# Shaping a minibinder against a phage minor tail protein

The target, a minor tail protein from Fionnbharthvirus: MNRIVLSHDELNAGARALDAHLAEGVTAYGALVAAVAAVNRVRSEVADPAEGELRMSPMGTWAQRQGGRWVLMFPSSNEKVYGCDEQVASWPVVGNANAGEQQ

The starting binder, 81 residues long: SPSLVIDLDLDPGNVTPEDAARLLAAILVYLGLTGPERDRYFRVFRDFLAETDPDYARAVTDDEIRARFDAAVREAEEAAA

Modelled complex:
């Protein structure tokens, strides 16, 4: 587990999200979740996963990075759903759908 | 350098009390908040604990929760120095 440094941009995004949600009367939990999500959005802009990146949950759900989103594919159905970065964050990288493209 | 060094493992799907305290403290220090705003952020942390772990929140005093929050603020202040 790597420890993570918060940048000024991350802290600013977190603070704005926290205060905006608290002003709207959202619960403390909800406001903090929104703040963490805002921090993570800034982080993902810096270390954005590659287009086509594949991850797989321990339960066998696939995620593929497409157009700035995670497309989730379940082995028990052909249903596609979109996942957020938070769902997929802990899933190991297993490859890239675009791997094998030549020069 | 300009970045506040705080060691956070941030997961919006699993925001722990430690994550909450450290993030609130980091924001406090970054914005230079004092007095009433610091108290407001303490109340956010206390409310977070009551919402996510009510048995713990009932078992501990406000002073204990304040001490836990103040430790996170002290950690953030040291990281910013």
């Amino acid at each position: 587990m790597n420890r993570i440094v918060l940048s000024h941009d991350e802290l600013n995004a977190g603070a704005r999200a926290l205060d905006a949600h608290l002003a709207e009367g959202v619960t403390a939990y909800g406001a903090l979740v929104a703040a963490v999500a805002a921090v993570n959005r800034v982080r993902s802009e810096v270390a954005d996963p590659a287009e086509g990146e594949l991850r797989m949950s321990p339960m066998g759900t696939w995620a593929q990075r497409q157009g700035g989103r995670w497309v989730l594919m379940f082995p028990s159905s052909n249903e596609k759903v979109y996942g957020c970065d938070e769902q997929v964050a802990s899933w190991p990288v297993v490859g890239n759908a675009n791997a094998g493209e030549q020069q | 350098s300009p970045s506040l060094v705080i060691d956070l493992d941030l997961d919006p799907g699993n925001v722990t009390p430690e994550d909450a305290a450290r993030l609130l403290a980091a924001i406090l220090v970054y914005l230079g908040l004092t007095g009433p705003e610091r108290d407001r952020y303490f109340r956010v942390f206390r409310d977070f604990l009551a919402e996510t772990d009510p048995d713990y929140a009932r078992a501990v005093t406000d002073d204990e929760i304040r001490a836990r929050f103040d430790a996170a603020v002290r950690e953030a202040e040291e990281a910013a120095a």

The site combined a short strand near the target's N-terminus with a largely nonpolar helical surface. The binder laid its own strand alongside the target's, followed by a loop and two helices that covered the helical face. Each step mutated the template, meaning the best design so far. All structures and binding effects here were computed, and only experiments could confirm them.

## The strand and the first helix

Step 1, P2D/L8F, left predicted binding about unchanged. At binder position 2, aspartate hydrogen-bonded to the backbone of target His8, a residue that proline had also engaged. In the binder's loop, Leu8 had rested against target Leu6, whereas the larger Phe8 only grazed that strand. Neither mutation was kept.

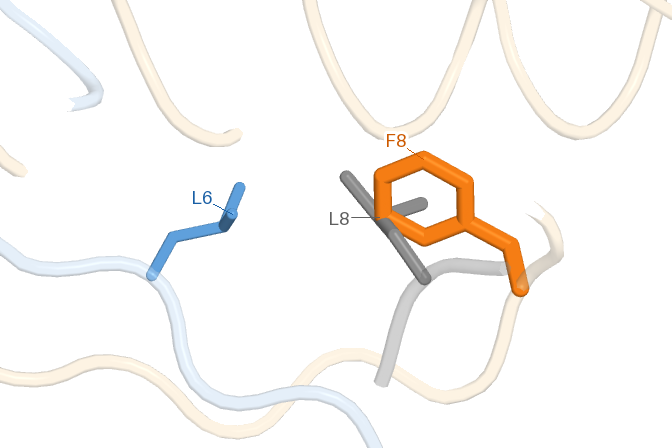
L8F near target Leu6, with the old side chain in gray, the new one in orange and target residues in blue. In every panel, a dashed line is a polar contact in that particular model; the text counts only contacts that most of the models share.

In step 2, L31Y made no real difference to the modelled interaction. Leu31, in the binder's first helix, had only brushed target Ala15, and tyrosine added a hydrogen bond to target Asn12. That bond may have merely replaced one with water. The template kept leucine.

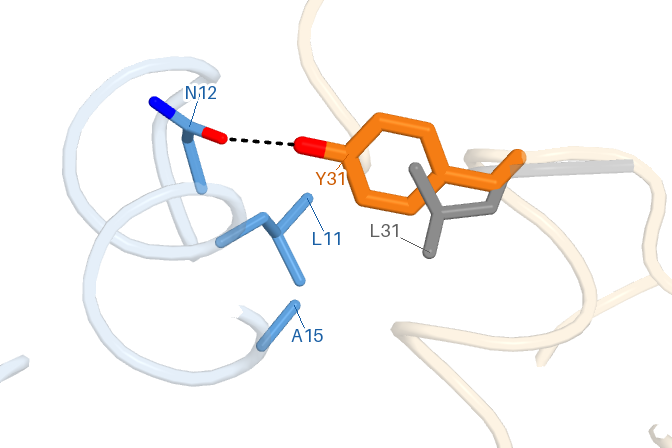
L31Y beside target Leu11, Asn12 and Ala15, with the old binder overlaid on the new pose.

Step 3 introduced S3D/V15L, and predicted binding improved. Just before the binder's strand, Asp3 settled against target Val5 and Ser7, which serine had hardly reached. In the binder's loop, Val15 had touched target Val33, while the longer Leu15 reached Leu32 and Val36, a good chemical match for a nonpolar side chain. Either mutation could have been responsible, and both entered the template.

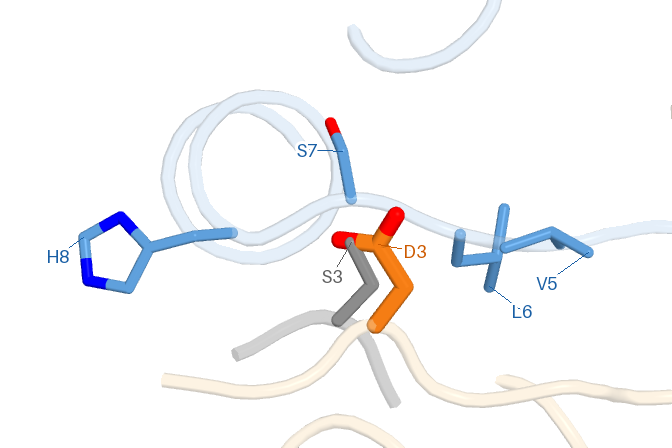
S3D alongside target Val5, Leu6, Ser7 and His8.

## The helical face

V44W, in step 4, produced a large predicted loss. Val44, in the binder's second helix, had fitted against target Leu22 and Leu32. Tryptophan touched Leu18 and Leu22 instead, and binder Tyr41 lost its hydrogen bond to target Asp19. The bulky ring probably crowded this patch, and valine stayed.

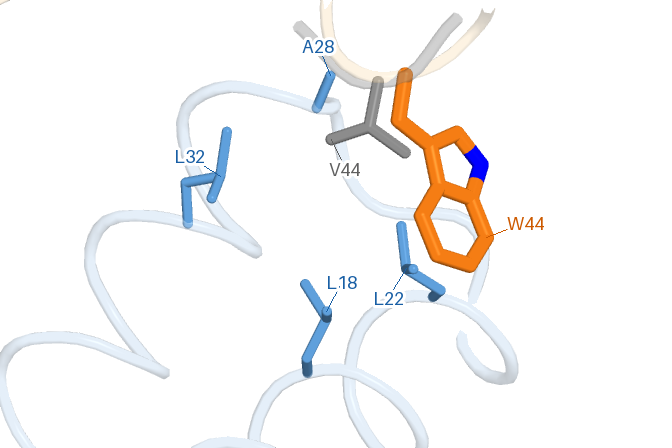
V44W among target Leu18, Leu22, Ala28 and Leu32.

The modelled interaction got weaker with L23V in step 5. From the binder's first helix, Leu23 had covered target Ala35 and Val36, but valine made only faint contact with Val36. The shorter side chain apparently could not span the gap, so leucine was retained.

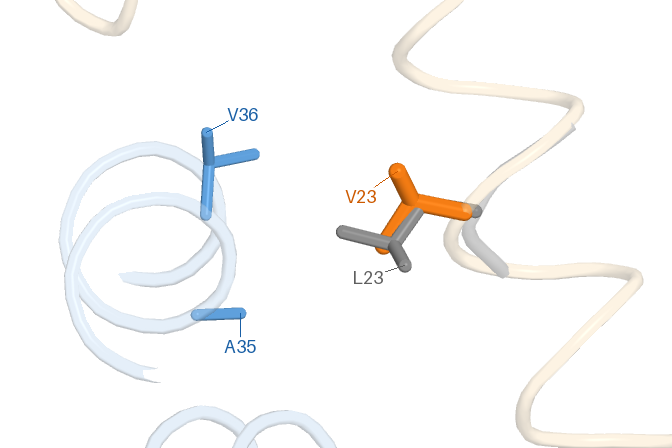
L23V opposite target Ala35 and Val36.

Step 6, Y41F, was disfavored by the calculation. The ring in the binder's second helix still lay against target Leu18, but removing the hydroxyl eliminated the hydrogen bond to target Asp19. Tyrosine, which stayed, seemed to suit this boundary between nonpolar and charged surface.

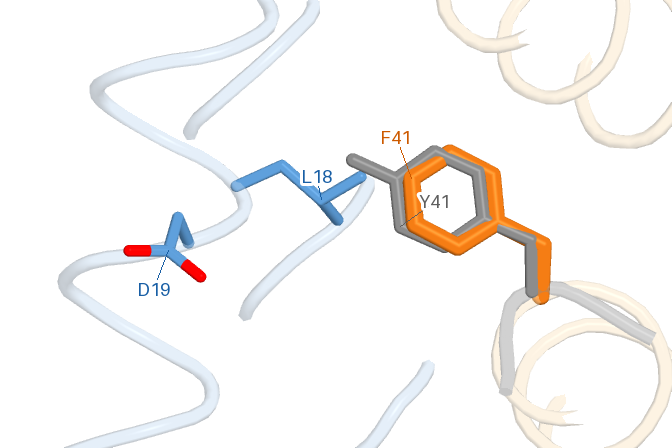
Y41F next to target Leu18 and Asp19.

With T52K in step 7, predicted binding was reduced. Thr52, in the binder's second helix, had nestled against target Tyr29, which lysine scarcely touched. Neighboring binder Glu51 also lost its hold on target Ala28. A compact side chain likely fitted here better than a long, flexible one, and the mutation was dropped.

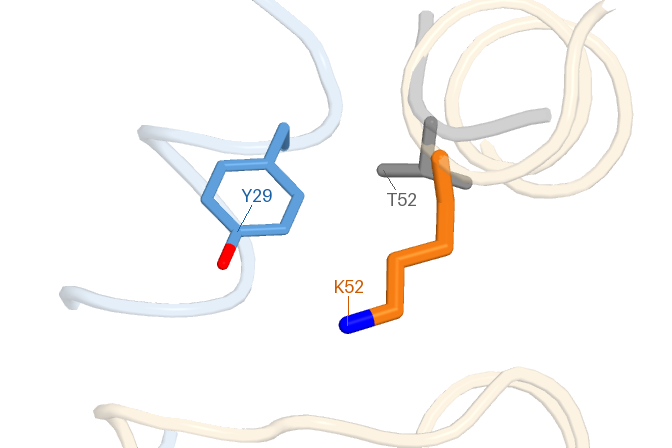
T52K beside target Tyr29.

## The strand and its adjoining loop

Step 8 made the mutation I6L, for a predicted gain. This binder strand residue kept its backbone hydrogen bond to target Ile4 but gave up packing against target Leu6, and the contact between the two chains' Val5 residues also disappeared. These changes did not explain the improvement. I6L joined the template.

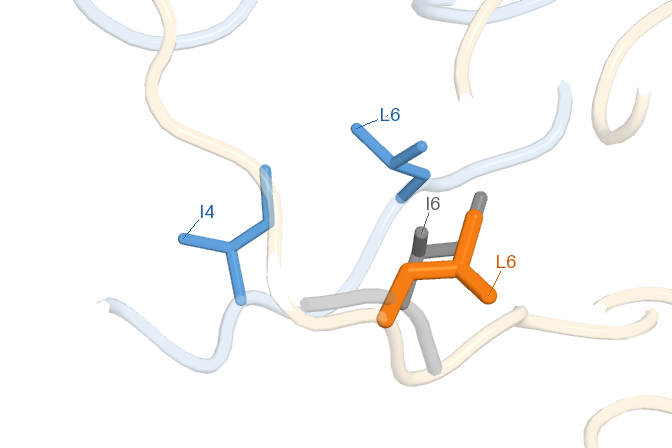
I6L near target Ile4 and Leu6.

Predicted binding was essentially unchanged by D11R in step 9. Both aspartate and arginine at this binder loop position merely skimmed target Val36, which may be why reversing the charge mattered so little. Binder Leu23 lost its contacts with target Ala35 and Val36 without an evident penalty. The template was left alone.

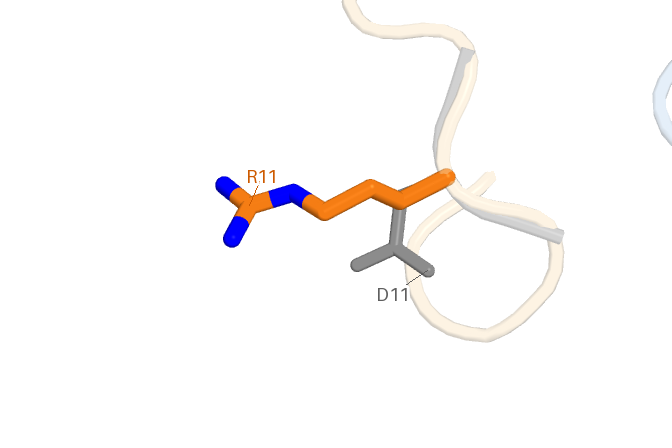
D11R, with no target residue close enough to be drawn.

## The two helices and the polar rim

Step 10, I27V/Y41W, was computed to be unfavorable. Binder position 27, in the first helix, still met target Ala15, and position 41 still met target Leu18. One side chain had shrunk and the other had grown, but the contacts did not reveal which change hurt. Both were discarded.

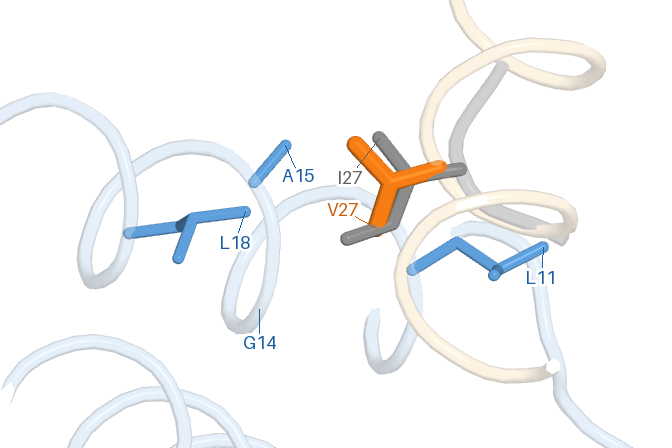
I27V facing target Leu11, Gly14, Ala15 and Leu18.

In step 11, E51S weakened the modelled interaction. Binder Glu51 had lain against target Thr27 and Ala28 and hydrogen-bonded to the backbone of Ala28 and Tyr29. Its carboxylate was well placed for the exposed amide groups at the start of that target helix. Serine, presumably too short, lost these contacts and was not adopted.

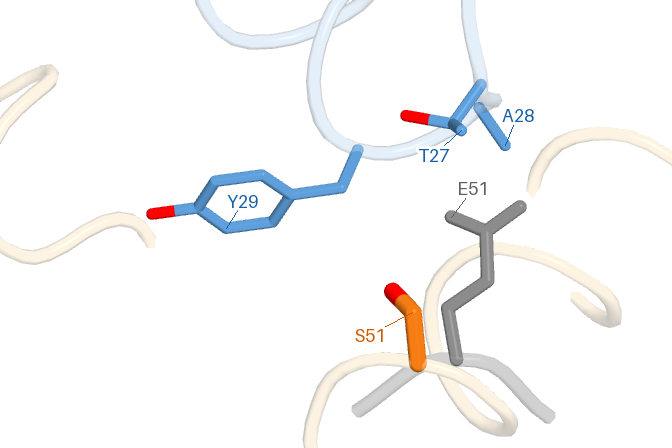
E51S near target Thr27, Ala28 and Tyr29.

R40E/D47G brought a predicted loss in step 12. Arg40, in the binder's second helix, had formed a salt bridge with target Asp19, while glutamate found no stable partner. Binder position 47 remained at the fringe of target Ala28. The broken bridge was a plausible cause, but glycine can also destabilize a helix, and the effects were not separated. Neither mutation was carried forward.

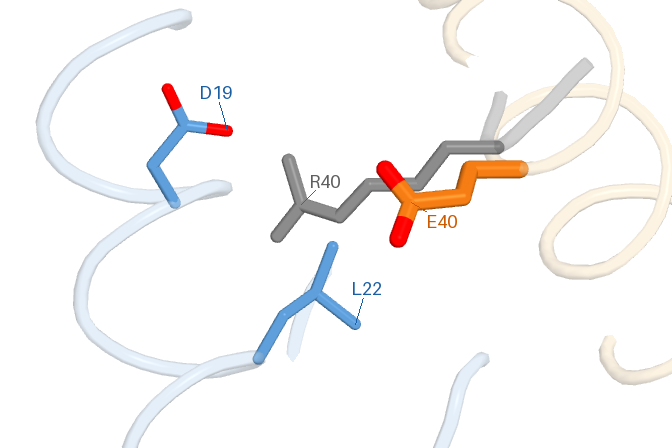
R40E with target Asp19 and Leu22.

The calculation disfavored L31E in step 13. Binder Leu31 had only light contact with target Asn12 and Ala15, and glutamate put a negative charge near target Asp19. Since neutral tyrosine had been tolerated here, repulsion was the likely problem. Leucine remained.

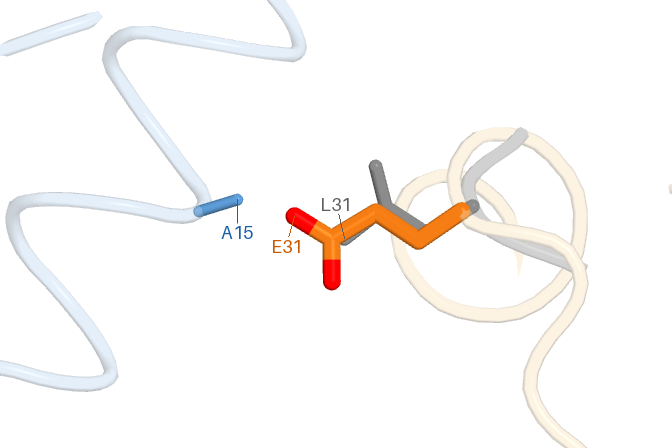
L31E near target Ala15, with the old binder overlaid on the new pose.

## The strand pairing and nearby packing

Step 14, L4V, reduced predicted binding. Binder Leu4 had made a backbone hydrogen bond with target Leu6, whereas valine lost it and just grazed target Val5. Binder Asp3, Val5 and Asp7 shed contacts too. Valine usually suits strands, but here it seemed to loosen the pairing, and it was set aside.

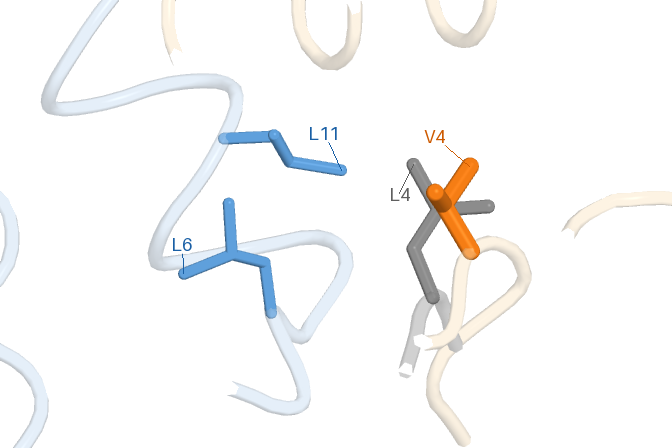
L4V beside target Leu6 and Leu11.

The modelled interaction was also weaker after L15I in step 15. Both isomers in the binder's loop touched target Leu32, Val33 and Val36. However, binder Leu8 lost a backbone hydrogen bond to target Asn2, and binder Leu23 slipped off Val36. Branching close to the backbone, as in the original valine, may have fitted this loop less well. Leu15 stayed.

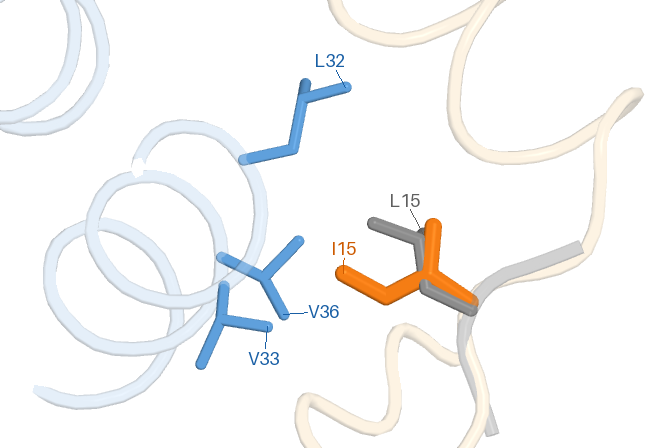
L15I against target Leu32, Val33 and Val36.

Y30Q, in step 16, gave a large predicted gain. In the binder's first helix, glutamine lay against target His8 and Leu11, just as tyrosine had, so the contacts offered no explanation. A slimmer, flexible polar side chain may have sat more comfortably there than a rigid ring. The mutation became part of the template.

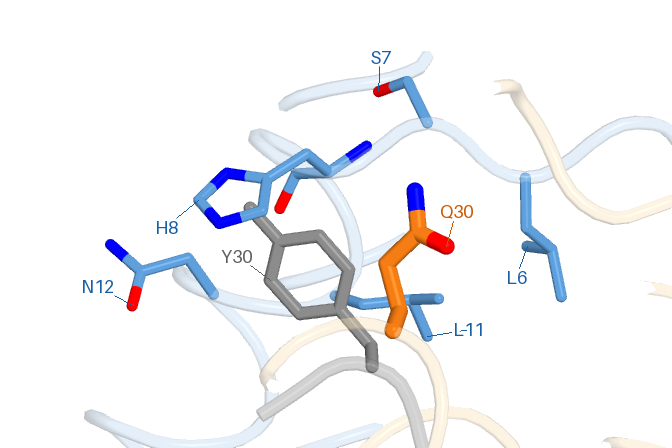
Y30Q among target Leu6, Ser7, His8, Leu11 and Asn12.

In step 17, L6F sharply reduced predicted binding. The binder's strand kept its backbone hydrogen bond to target Ile4, and binder Val5 even regained contact with target Val5, leaving the loss unexplained by contacts. With leucine outperforming both isoleucine and phenylalanine, the position appeared sensitive to side-chain shape. Phenylalanine was not kept.

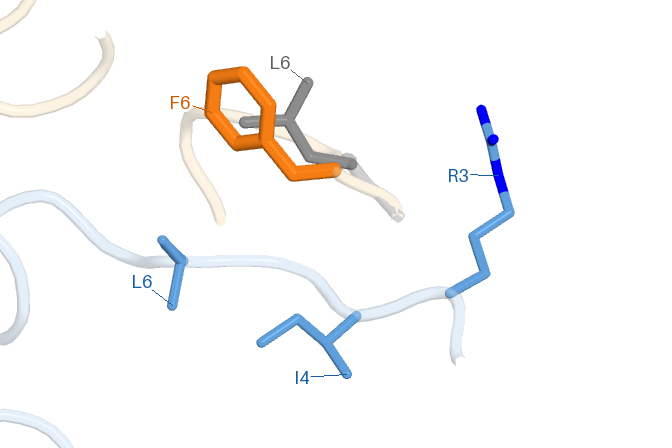
L6F near target Arg3, Ile4 and Leu6.

## What the target wants

The best design carried S3D/I6L/V15L/Y30Q. Its predicted binding was far better than that of the starting binder, and its interface was modelled with confidence.

Its sequence: SPDLVLDLDLDPGNLTPEDAARLLAAILVQLGLTGPERDRYFRVFRDFLAETDPDYARAVTDDEIRARFDAAVREAEEAAA

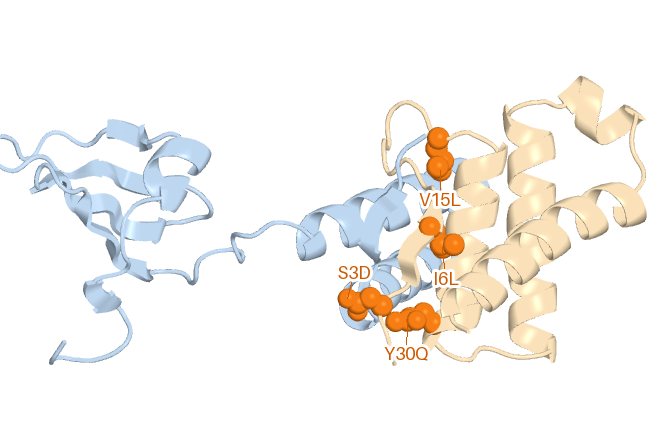
The final complex, with the target in pale blue, the binder in pale orange and side chains that differ from the start as orange spheres.

Along the target's N-terminal segment, the predictions favored backbone pairing from binder Leu4, Leu6 and Leu8 to target Leu6, Ile4 and Asn2, respectively. Leucine was preferred to valine at binder position 4, and to isoleucine or phenylalanine at position 6.

On the helical face, they favored nonpolar side chains of the appropriate reach: binder Leu15 and Leu23 over target Val36, Val44 against target Leu32, and Tyr41 against target Leu18. Binder Asp3 and Leu15 were gained together, though leucine separately outperformed isoleucine.

Around the rim, the calculations favored binder Gln30 by target His8 and Leu11, Glu51 at the backbone of target Ala28 and Tyr29, and compact Thr52 against that tyrosine. Binder Arg40 supplied a complementary charge for target Asp19. The predictions argued against acidic residues near that aspartate, aromatic bulk at binder positions 6 and 44, and shortened side chains at binder positions 4, 23 and 51.